Side-chain swaps in a minibinder for a bacterial phosphatase

The starting design was a 94-residue helical minibinder that rested its first and third helices against a bacterial low molecular weight phosphotyrosine protein phosphatase. All structures and binding effects described here were inferred by computation, and none was observed in an experiment.

Target sequence: MAEAKPITSILFVCMGNICRSPSGENVMRKLLEDAGLSDKVRCDSAGTIGYHTGNPPDPRMSAAGRKRGLPMTGSARQVTPQDLDRFDLVLAMDNENFADLERISTPENHHKIKRFCDFCIQYSDTEVPDPYYGGAQGFEHVLDLLEDGCQQIINQIEK

Starting binder sequence: QSFEELAREFKELFKAFFKALRKAEAAGEEEARELEEKAERLLRQMEQTFRELEEQAKGSDDEDLKFILEYARQMLEYARERLREFRERRRRHQ

Predicted starting complex, target first:
Amino acid sequence: MAEAKPITSILFVCMGNICRSPSGENVMRKLLEDAGLSDKVRCDSAGTIGYHTGNPPDPRMSAAGRKRGLPMTGSARQVTPQDLDRFDLVLAMDNENFADLERISTPENHHKIKRFCDFCIQYSDTEVPDPYYGGAQGFEHVLDLLEDGCQQIINQIEK
Amino acid sequence: QSFEELAREFKELFKAFFKALRKAEAAGEEEARELEEKAERLLRQMEQTFRELEEQAKGSDDEDLKFILEYARQMLEYARERLREFRERRRRHQ
């Protein structure tokens, strides 16, 4: 079996960094705390386009997250090529995010980019859908997907 | 056409705008000019769609409509600035 480097840093990436990716960061942080891994693994989030830089998470998404006990903190920022060197695992929320990350990657760090939904086992979705224009059910579905995939990632880290 | 449909159209125009501008950055001069003109047409469509969103949101108490409209305004302004920056970079390289 090939020896894999341990994952100690995880970056969630969507387009604007106000809905999907900050939610992923908050879900992961909570699950890491619950698993006793907060001092071993860090996480963050960023967007492929910087049009919301400085903004907190979307208040509607935050309301949904807070009902699940998530603090829903963060400040939007644009992803950089340096992020692909600094993080061990870079999680694209959808195929467009994945392609945008590939554009700024190098042969040395491209392998770090994964599609988030590839980790999910409870849901067959291939992308975390953009909830921005869908009502409350869109935000709940995003959180369901994130909880599924984040738990599977933690299970892999603990092995 | 519903508010949600207009908002989705606006976001698709925004993504198409950046795709055109990104291609223009990598293109030779003639193709870059054609792609810049495409980006400008897409920006004008975004402006038109934004005005329709504003009209439909006029007088509404719906907080979701207000958030969507404000985010659309931010996206529109960002697109305007990116086109302005592209034109400045092109001018310096000529």
């Amino acid at each position: 079996m090939a020896e894999a480097k341990p994952i100690t840093s995880i970056l969630f990436v969507c387009m604007g960094n106000i809905c999907r990716s900050p939610s992923g960061e908050n879900v992961m942080r909570k699950l890491l705390e619950d698993a006793g891994l907060s001092d071993k693994v860090r996480c963050d989030s960023a967007g492929t386009i910087g049009y919301h830089t400085g903004n907190p998470p979307d208040p509607r998404m935050s309301a949904a997250g807070r009902k699940r006990g998530l603090p829903m903190t963060g400040s939007a920022r644009q992803v950089t090529p340096q992020d692909l060197d600094r993080f061990d695992l870079v999680l694209a929320m959808d195929n467009e995010n994945f392609a945008d990350l590939e554009r700024i990657s190098t042969p040395e760090n491209h392998h770090k980019i994964k599609r988030f939904c590839d980790f999910c086992i409870q849901y067959s979705d291939t992308e975390v859908p953009d909830p921005y224009y869908g009502g409350a059910q869109g935000f709940e579905h995003v959180l369901d997907l994130l909880e599924d995939g984040c738990q599977q990632i933690i299970n892999q880290i603990e092995k | 056409q519903s508010f949600e449909e207009l908002a989705r159209e606006f976001k698709e125009l925004f993504k198409a705008f950046f795709k055109a501008l990104r291609k223009a950055e990598a293109a030779g001069e003639e193709e870059a000019r054609e792609l810049e003109e495409k980006a400008e047409r897409l920006l004008r469509q975004m402006e038109q769609t934004f005005r329709e969103l504003e009209e439909q949101a006029k007088g509404s108490d719906d907080e979701d409509l207000k958030f969507i409209l404000e985010y659309a305004r931010q996206m529109l302004e960002y697109a305007r600035e990116r086109l302005r920056e592209f034109r400045e970079r092109r001018r310096r390289h000529q």

Much of the target surface under the binder consisted of loops. On helix 1, binder F14 and F18 lay against target I49, while binder K11 and K15 formed salt bridges with target D130 and E96. On helix 3, binder I68 covered target Y132 and Y133, binder Y71 sat among target I18, H52 and Y132, and binder Y78 lay along target I49, G50 and Y51.

Every swap below was made in the binder. Each trial was built on, and compared with, the best design up to that point, called the baseline.

Trial 1. According to the structural model, A7S+F67W decreased binding. Binder A7 had packed against target Y133, which the serine only grazed. On helix 3, F67 had covered target P59 and R60, whereas tryptophan kept only P59. Binder I68 and Y71 also lost contacts with the target's Y133 and Y132, respectively. The larger ring may have fitted poorly, but the swaps were not tested separately. Both were dropped.

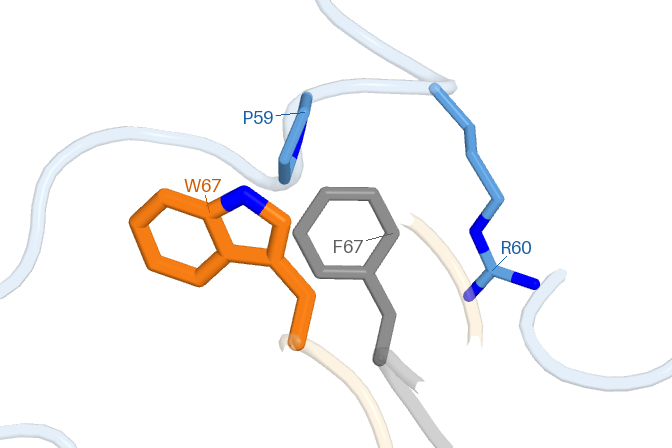
F67W beside target P59 and R60, with the old side chain gray, the new one orange and target residues blue, as in all the close-ups. Here and below, any dashes link polar atoms that lie close in one sampled model; the discussion ignores those that don't recur across predictions.

Trial 2. Per the model, binding after R22W moved upward. The arginine on helix 1 had placed its positive charge close to target R103. Tryptophan kept the contact with R103 and also reached target I49 and D100, while binder Y71 gained a hydrogen bond to target D58. Replacing a repulsive charge with a broad, neutral ring probably explained the gain. This variant became the baseline.

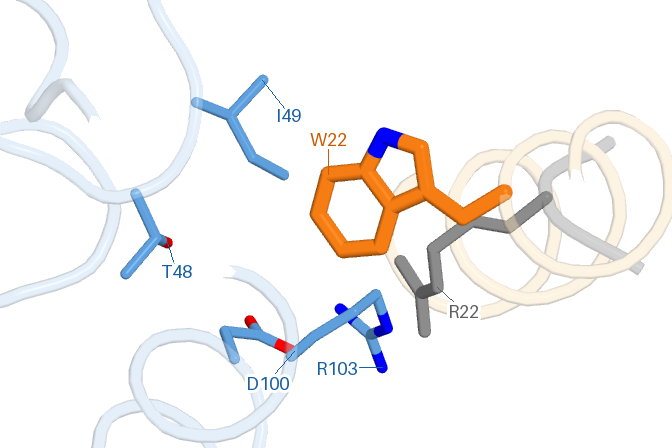
R22W with target T48, I49, D100 and R103.

Trial 3. In the K11R+Q48E variant, predicted binding was about as strong as in the baseline. Arginine kept the lysine's salt bridge to target D130 and its packing against target M15 and Y133. It added contact with target Y132 but also came near the positive target R20, and these effects may have cancelled. Position 48, on helix 2, had no steady target contact in either form. The baseline stayed.

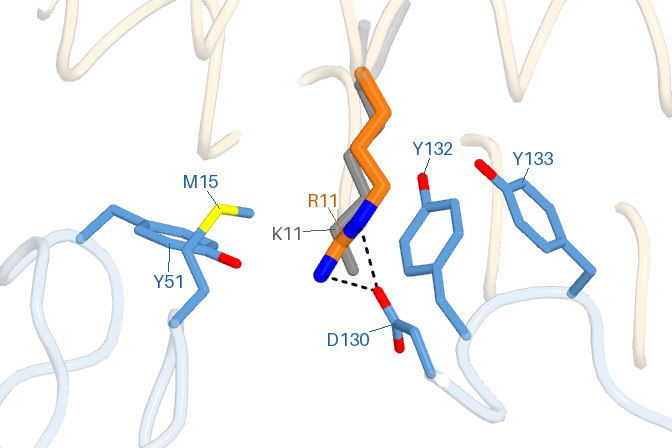
K11R among target M15, Y51, D130, Y132 and Y133.

Trial 4. For E4K+Q48E, the predicted effect on binding was positive. Binder E4, near the start of helix 1, had packed against target Y133, yet the lysine hardly reached it, and position 48 remained out of contact. The contacts did not explain the gain. Both swaps entered the baseline.

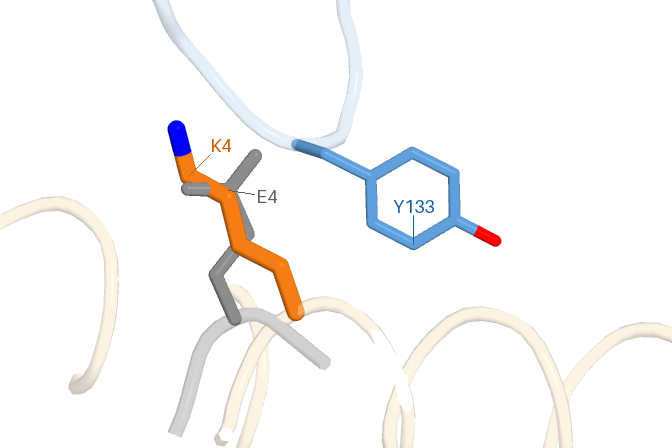
E4K near target Y133.

Trial 5. The predicted affinity of R8D+K11L+F18L+Q74R sank far below the baseline. No reliable binding pose emerged, so only the old contacts could be read. Binder R8 had brushed target Y133, K11 had paired with target D130, F18 had packed against target I49, and Q74 had hydrogen-bonded to target H52 and N55. Leucine could not keep the salt bridge, and the new aspartate may have repelled D130, but no single cause could be assigned. The set was discarded.

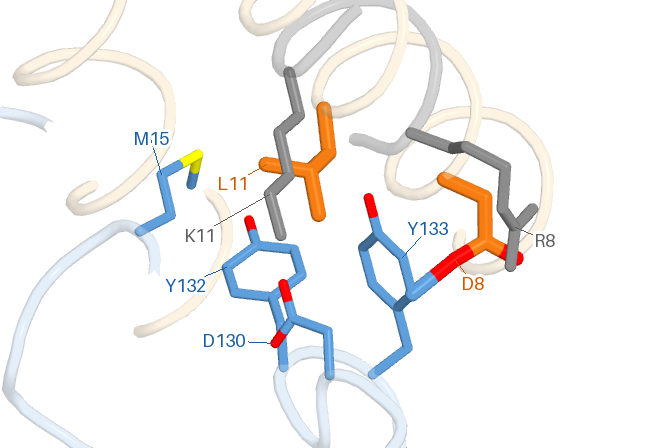
K11L and R8D with target M15, D130, Y132 and Y133.

Trial 6. The K19Q+I68V variant was predicted to bind far worse. The model could not place it on the target with confidence. Binder K19 had only skimmed target E96, whereas I68 had packed against target Y132 and Y133. Valine, one carbon shorter, may have left that packing incomplete, though the loss of the lysine's charge could also have mattered. Neither swap was kept.

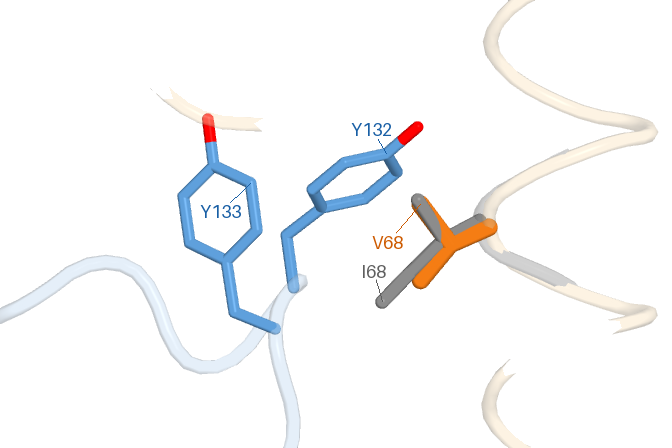
I68V beside target Y132 and Y133, with the variant laid onto the earlier design's pose.

Trial 7. According to the structural model, A26R decreased binding. Neither side chain at this helix 1 position touched the target steadily. However, binder W22, one turn away, lost its packing against target I49 and D100, and binder K19 came close to the like charge of target R103. The long, positive arginine seemed to act indirectly, by unsettling its neighbors. Alanine was retained.

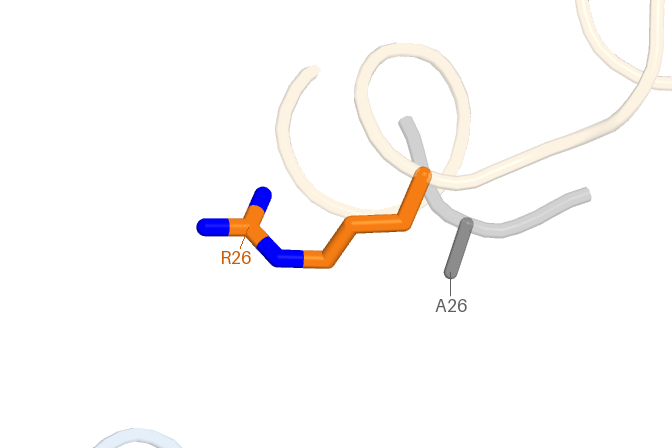
A26R, with no target residue close enough to be drawn.

Trial 8. Per the model, binding after Y71T+M75V moved sharply downward. Binder Y71 had packed against target I18, H52 and Y132 and hydrogen-bonded to target D58, while M75 had rested on target Y51. The variant had no dependable pose. Both replacements were short and branched at the beta carbon, so they may have lacked reach and weakened helix 3. The baseline was unchanged.

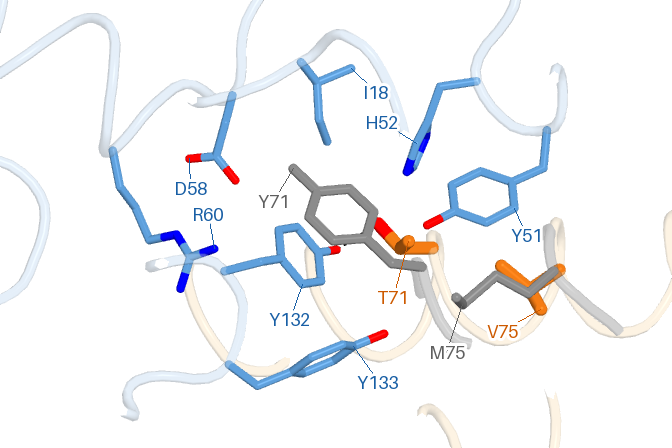
Y71T and M75V with target I18, Y51, H52, D58, R60, Y132 and Y133.

Trial 9. In the Q74I variant, modelled binding was about as strong as in the baseline. The glutamine on helix 3 had hydrogen-bonded to target H52 and N55, and isoleucine instead packed against target Y51 and H52. Nonpolar contact apparently made up for the lost hydrogen bonds. The swap was not adopted here.

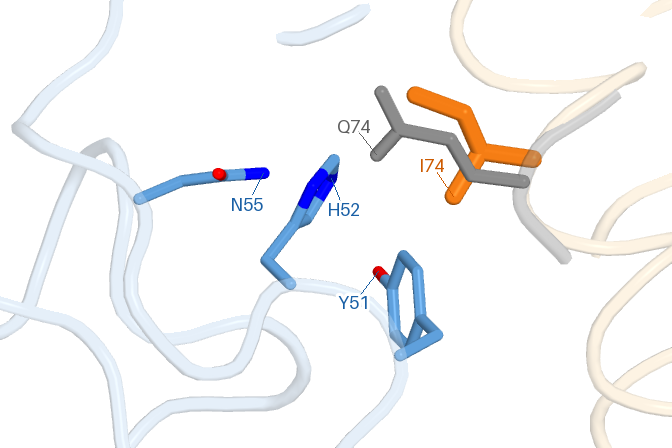
Q74I beside target Y51, H52 and N55.

Trial 10. For I68L+Y71W, the predicted effect on binding was strongly negative. Both old side chains had packed against target Y132, and the model found no convincing pose with their replacements. Leucine branches differently from isoleucine, and tryptophan is bulkier than tyrosine and lacks its hydroxyl. Staying aliphatic at 68 and aromatic at 71 was not enough, perhaps because shape mattered here. Both were dropped.

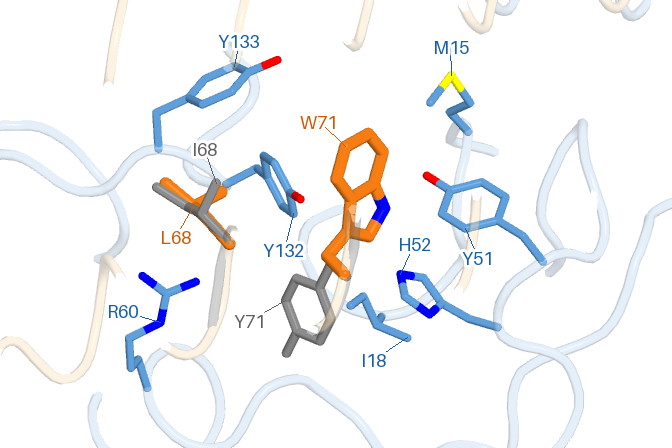
Y71W and I68L near target I18, H52, Y132 and Y133, with the variant laid onto the earlier design's pose.

Trial 11. The predicted affinity of F18I+L53V+F67H+Q74I rose above the baseline. Isoleucine at binder position 18 still packed against target I49, and histidine at 67 still covered target P59 and R60. I74 again exchanged hydrogen bonds for packing against target Y51 and H52, while position 53 on helix 2 stayed off the interface. Elsewhere, binder K19 gained a salt bridge to target D100, binder K11 reached target Y132, and binder Y71 packed against target D58.

The smaller residues at 18 and 67 may have let the helices settle closer. Q74I alone had been neutral, and no individual swap could take the credit. All four entered the baseline.

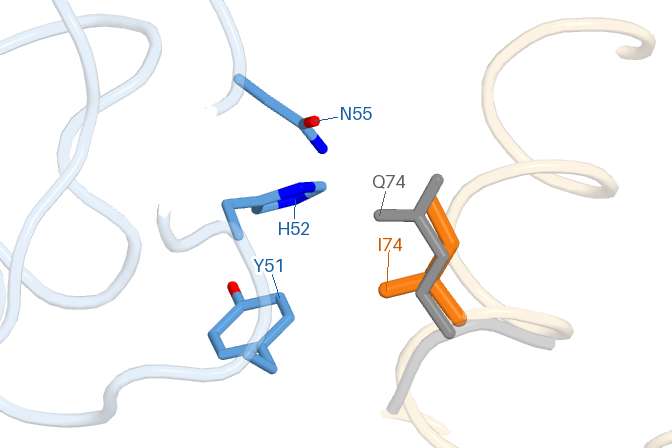
Q74I with target Y51, H52 and N55.

Trial 12. The F14W+I68F+Y71H+Y78L variant was predicted to bind far worse. Binder F14 had covered target M15, I49 and Y51, and Y78 had lain along the target loop from I49 to Y51. Binder I68 and Y71 had shared target Y132. Enlarging the residues at 14 and 68 while shrinking those at 71 and 78 probably spoiled the fit, though no trustworthy pose was available to show how. The baseline stayed.

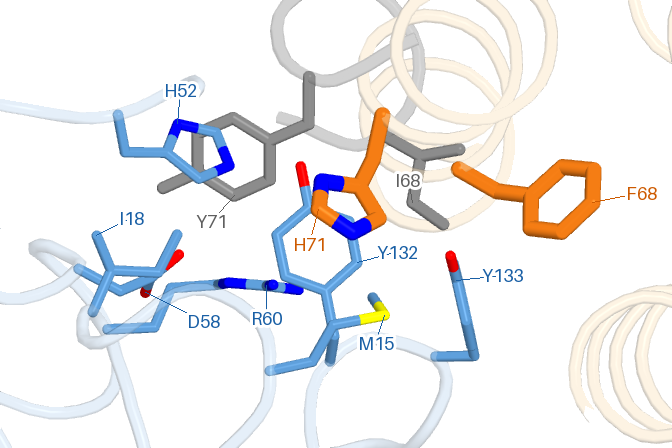
Y71H and I68F with target M15, I18, H52, D58, R60, Y132 and Y133.

Trial 13. According to the structural model, K11F+E34R decreased binding. Phenylalanine still touched target M15 and traded target Y132 for Y133, but it could offer target D130 no salt bridge. Binder F14 lost target M15, and binder D64 lost its contacts with target G134 and G135. Position 34 on helix 2 stayed out of contact. A wholly nonpolar ring may have suited the neighborhood of D130 poorly, though E34R could have contributed. Neither was kept.

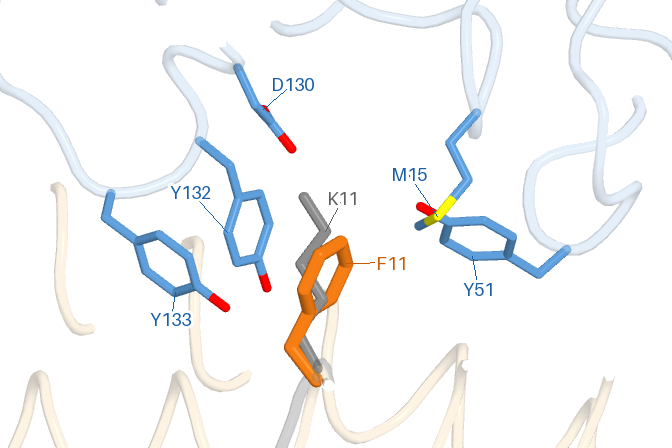
K11F among target M15, Y51, D130, Y132 and Y133.

Trial 14. Per the model, binding after W22H+H67E+I74M+Y78N moved far downward. The pose was too uncertain to yield new contacts. The swaps shrank the ring that had spanned target I49, D100 and R103 and removed those lying against target P59 and the loop from I49 to Y51. They also put a flexible methionine where isoleucine had met target Y51 and H52. Lost packing across several patches was a plausible cause, and the set was discarded.

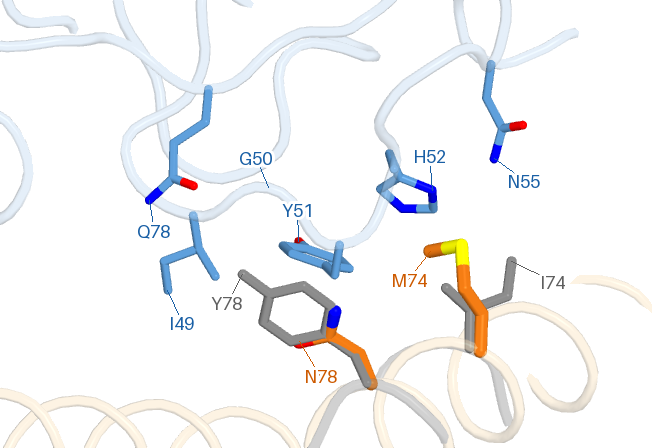
I74M and Y78N near target I49, G50, Y51, H52 and N55, with the variant laid onto the earlier design's pose.

Trial 15. In the K11H+E63P+Y71N+R82K variant, predicted binding was about as strong as in the baseline. H11 gave up the salt bridge to target D130 but kept target M15 and hydrogen-bonded to target Y133. N71 lost target I18 and D58, kept Y132 and hydrogen-bonded to H52. Positions 63 and 82 on helix 3 made no steady target contact.

Elsewhere, binder H67 gained hydrogen bonds to target D58 and Y132, and W22 reached target T48, while binder F14 lost target M15 and D64 lost its salt bridge to target R60 and its packing against G134. The new polar contacts may have offset the losses, so neither K11 nor Y71 appeared indispensable. The baseline stayed.

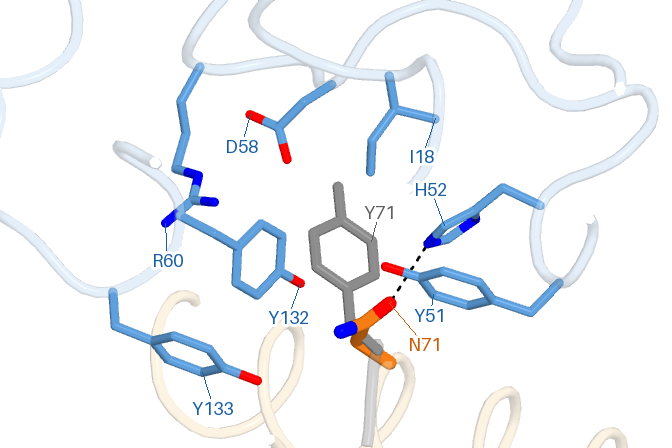
Y71N with target I18, Y51, H52, D58, R60, Y132 and Y133.

Trial 16. For R8M+A26R, the predicted effect on binding was strongly negative. Binder R8 had packed against target Y133, which methionine scarcely touched. R26 again made no steady contact, and binder W22 again lost target I49. Binder K19 also lost its salt bridge to target D100, and K11 lost target Y132. The drop exceeded that of A26R alone, suggesting a further cost from R8M, although the baseline had since changed. Both were dropped.

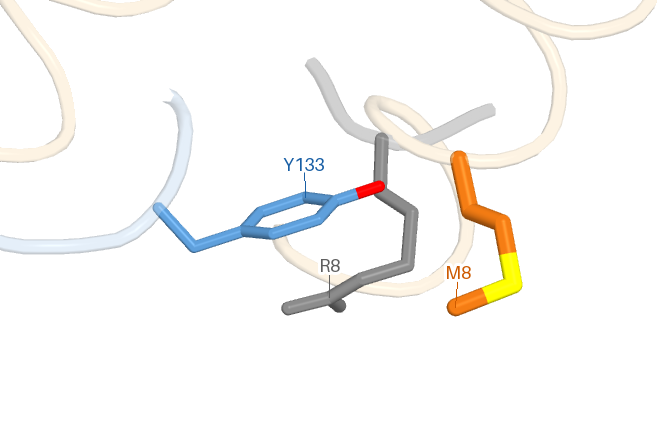
R8M near target Y133.

Trial 17. The predicted affinity of A26R+D64V sank below the baseline. Binder D64 on helix 3 had formed a salt bridge with target R60, packed against G134 and hydrogen-bonded to the backbone of G135. Valine lacked the carboxylate and merely brushed R60. With R26 still out of contact, binder K19 exchanged its salt bridge to target D100 for a position near the positive R103, and binder R8 and K11 lost target Y133 and Y132, respectively. Since A26R had been unfavorable alone, the valine's share was unclear. Neither swap was kept.

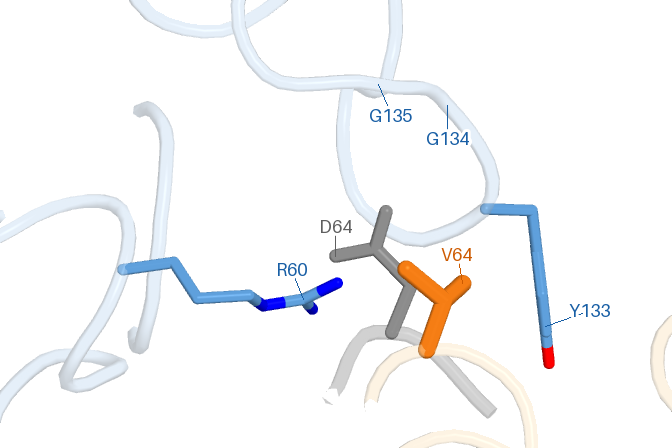
D64V with target R60, Y133, G134 and G135.

The best design overall came from trial 11 and carried E4K+F18I+R22W+Q48E+L53V+F67H+Q74I. It had a confidently modelled interface and was predicted to bind far better than the starting design.

Final binder sequence: QSFKELAREFKELFKAFIKALWKAEAAGEEEARELEEKAERLLRQMEETFREVEEQAKGSDDEDLKHILEYARIMLEYARERLREFRERRRRHQ

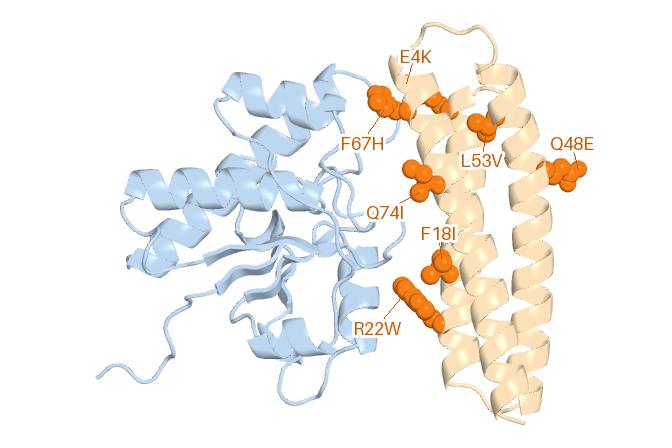
The final complex, with the target pale blue, the binder pale orange and the side chains that differ from the start as orange spheres.

For this target, the predictions favored well-fitted packing over two loop patches. Binder F14, I18, I74, M75 and Y78 covered the target stretch from I49 to H52, with glutamine serving about equally well at 74. Binder A7, R8, I68 and Y71 covered target Y132 and Y133. Every variant that replaced I68 fared far worse, though each carried other swaps. Position 71 accepted tyrosine or, alongside other changes, a hydrogen-bonding asparagine.

Around that packing, the favored design matched the target's charges, with binder K11 facing target D130, K15 and K19 facing E96 and D100, and D64 facing R60. Arginine and histidine were also tolerated at 11 within combined swaps. The clearest single preference was for tryptophan at 22, against target I49, D100 and R103, and histidine was a suitable ring at 67, beside target P59 and R60.

The predictions argued against a positive charge next to target R103 and against arginine at binder position 26. More tentatively, they disfavored a wholly nonpolar residue at 11, tryptophan at 67, and reshaping several of the central packing residues at once.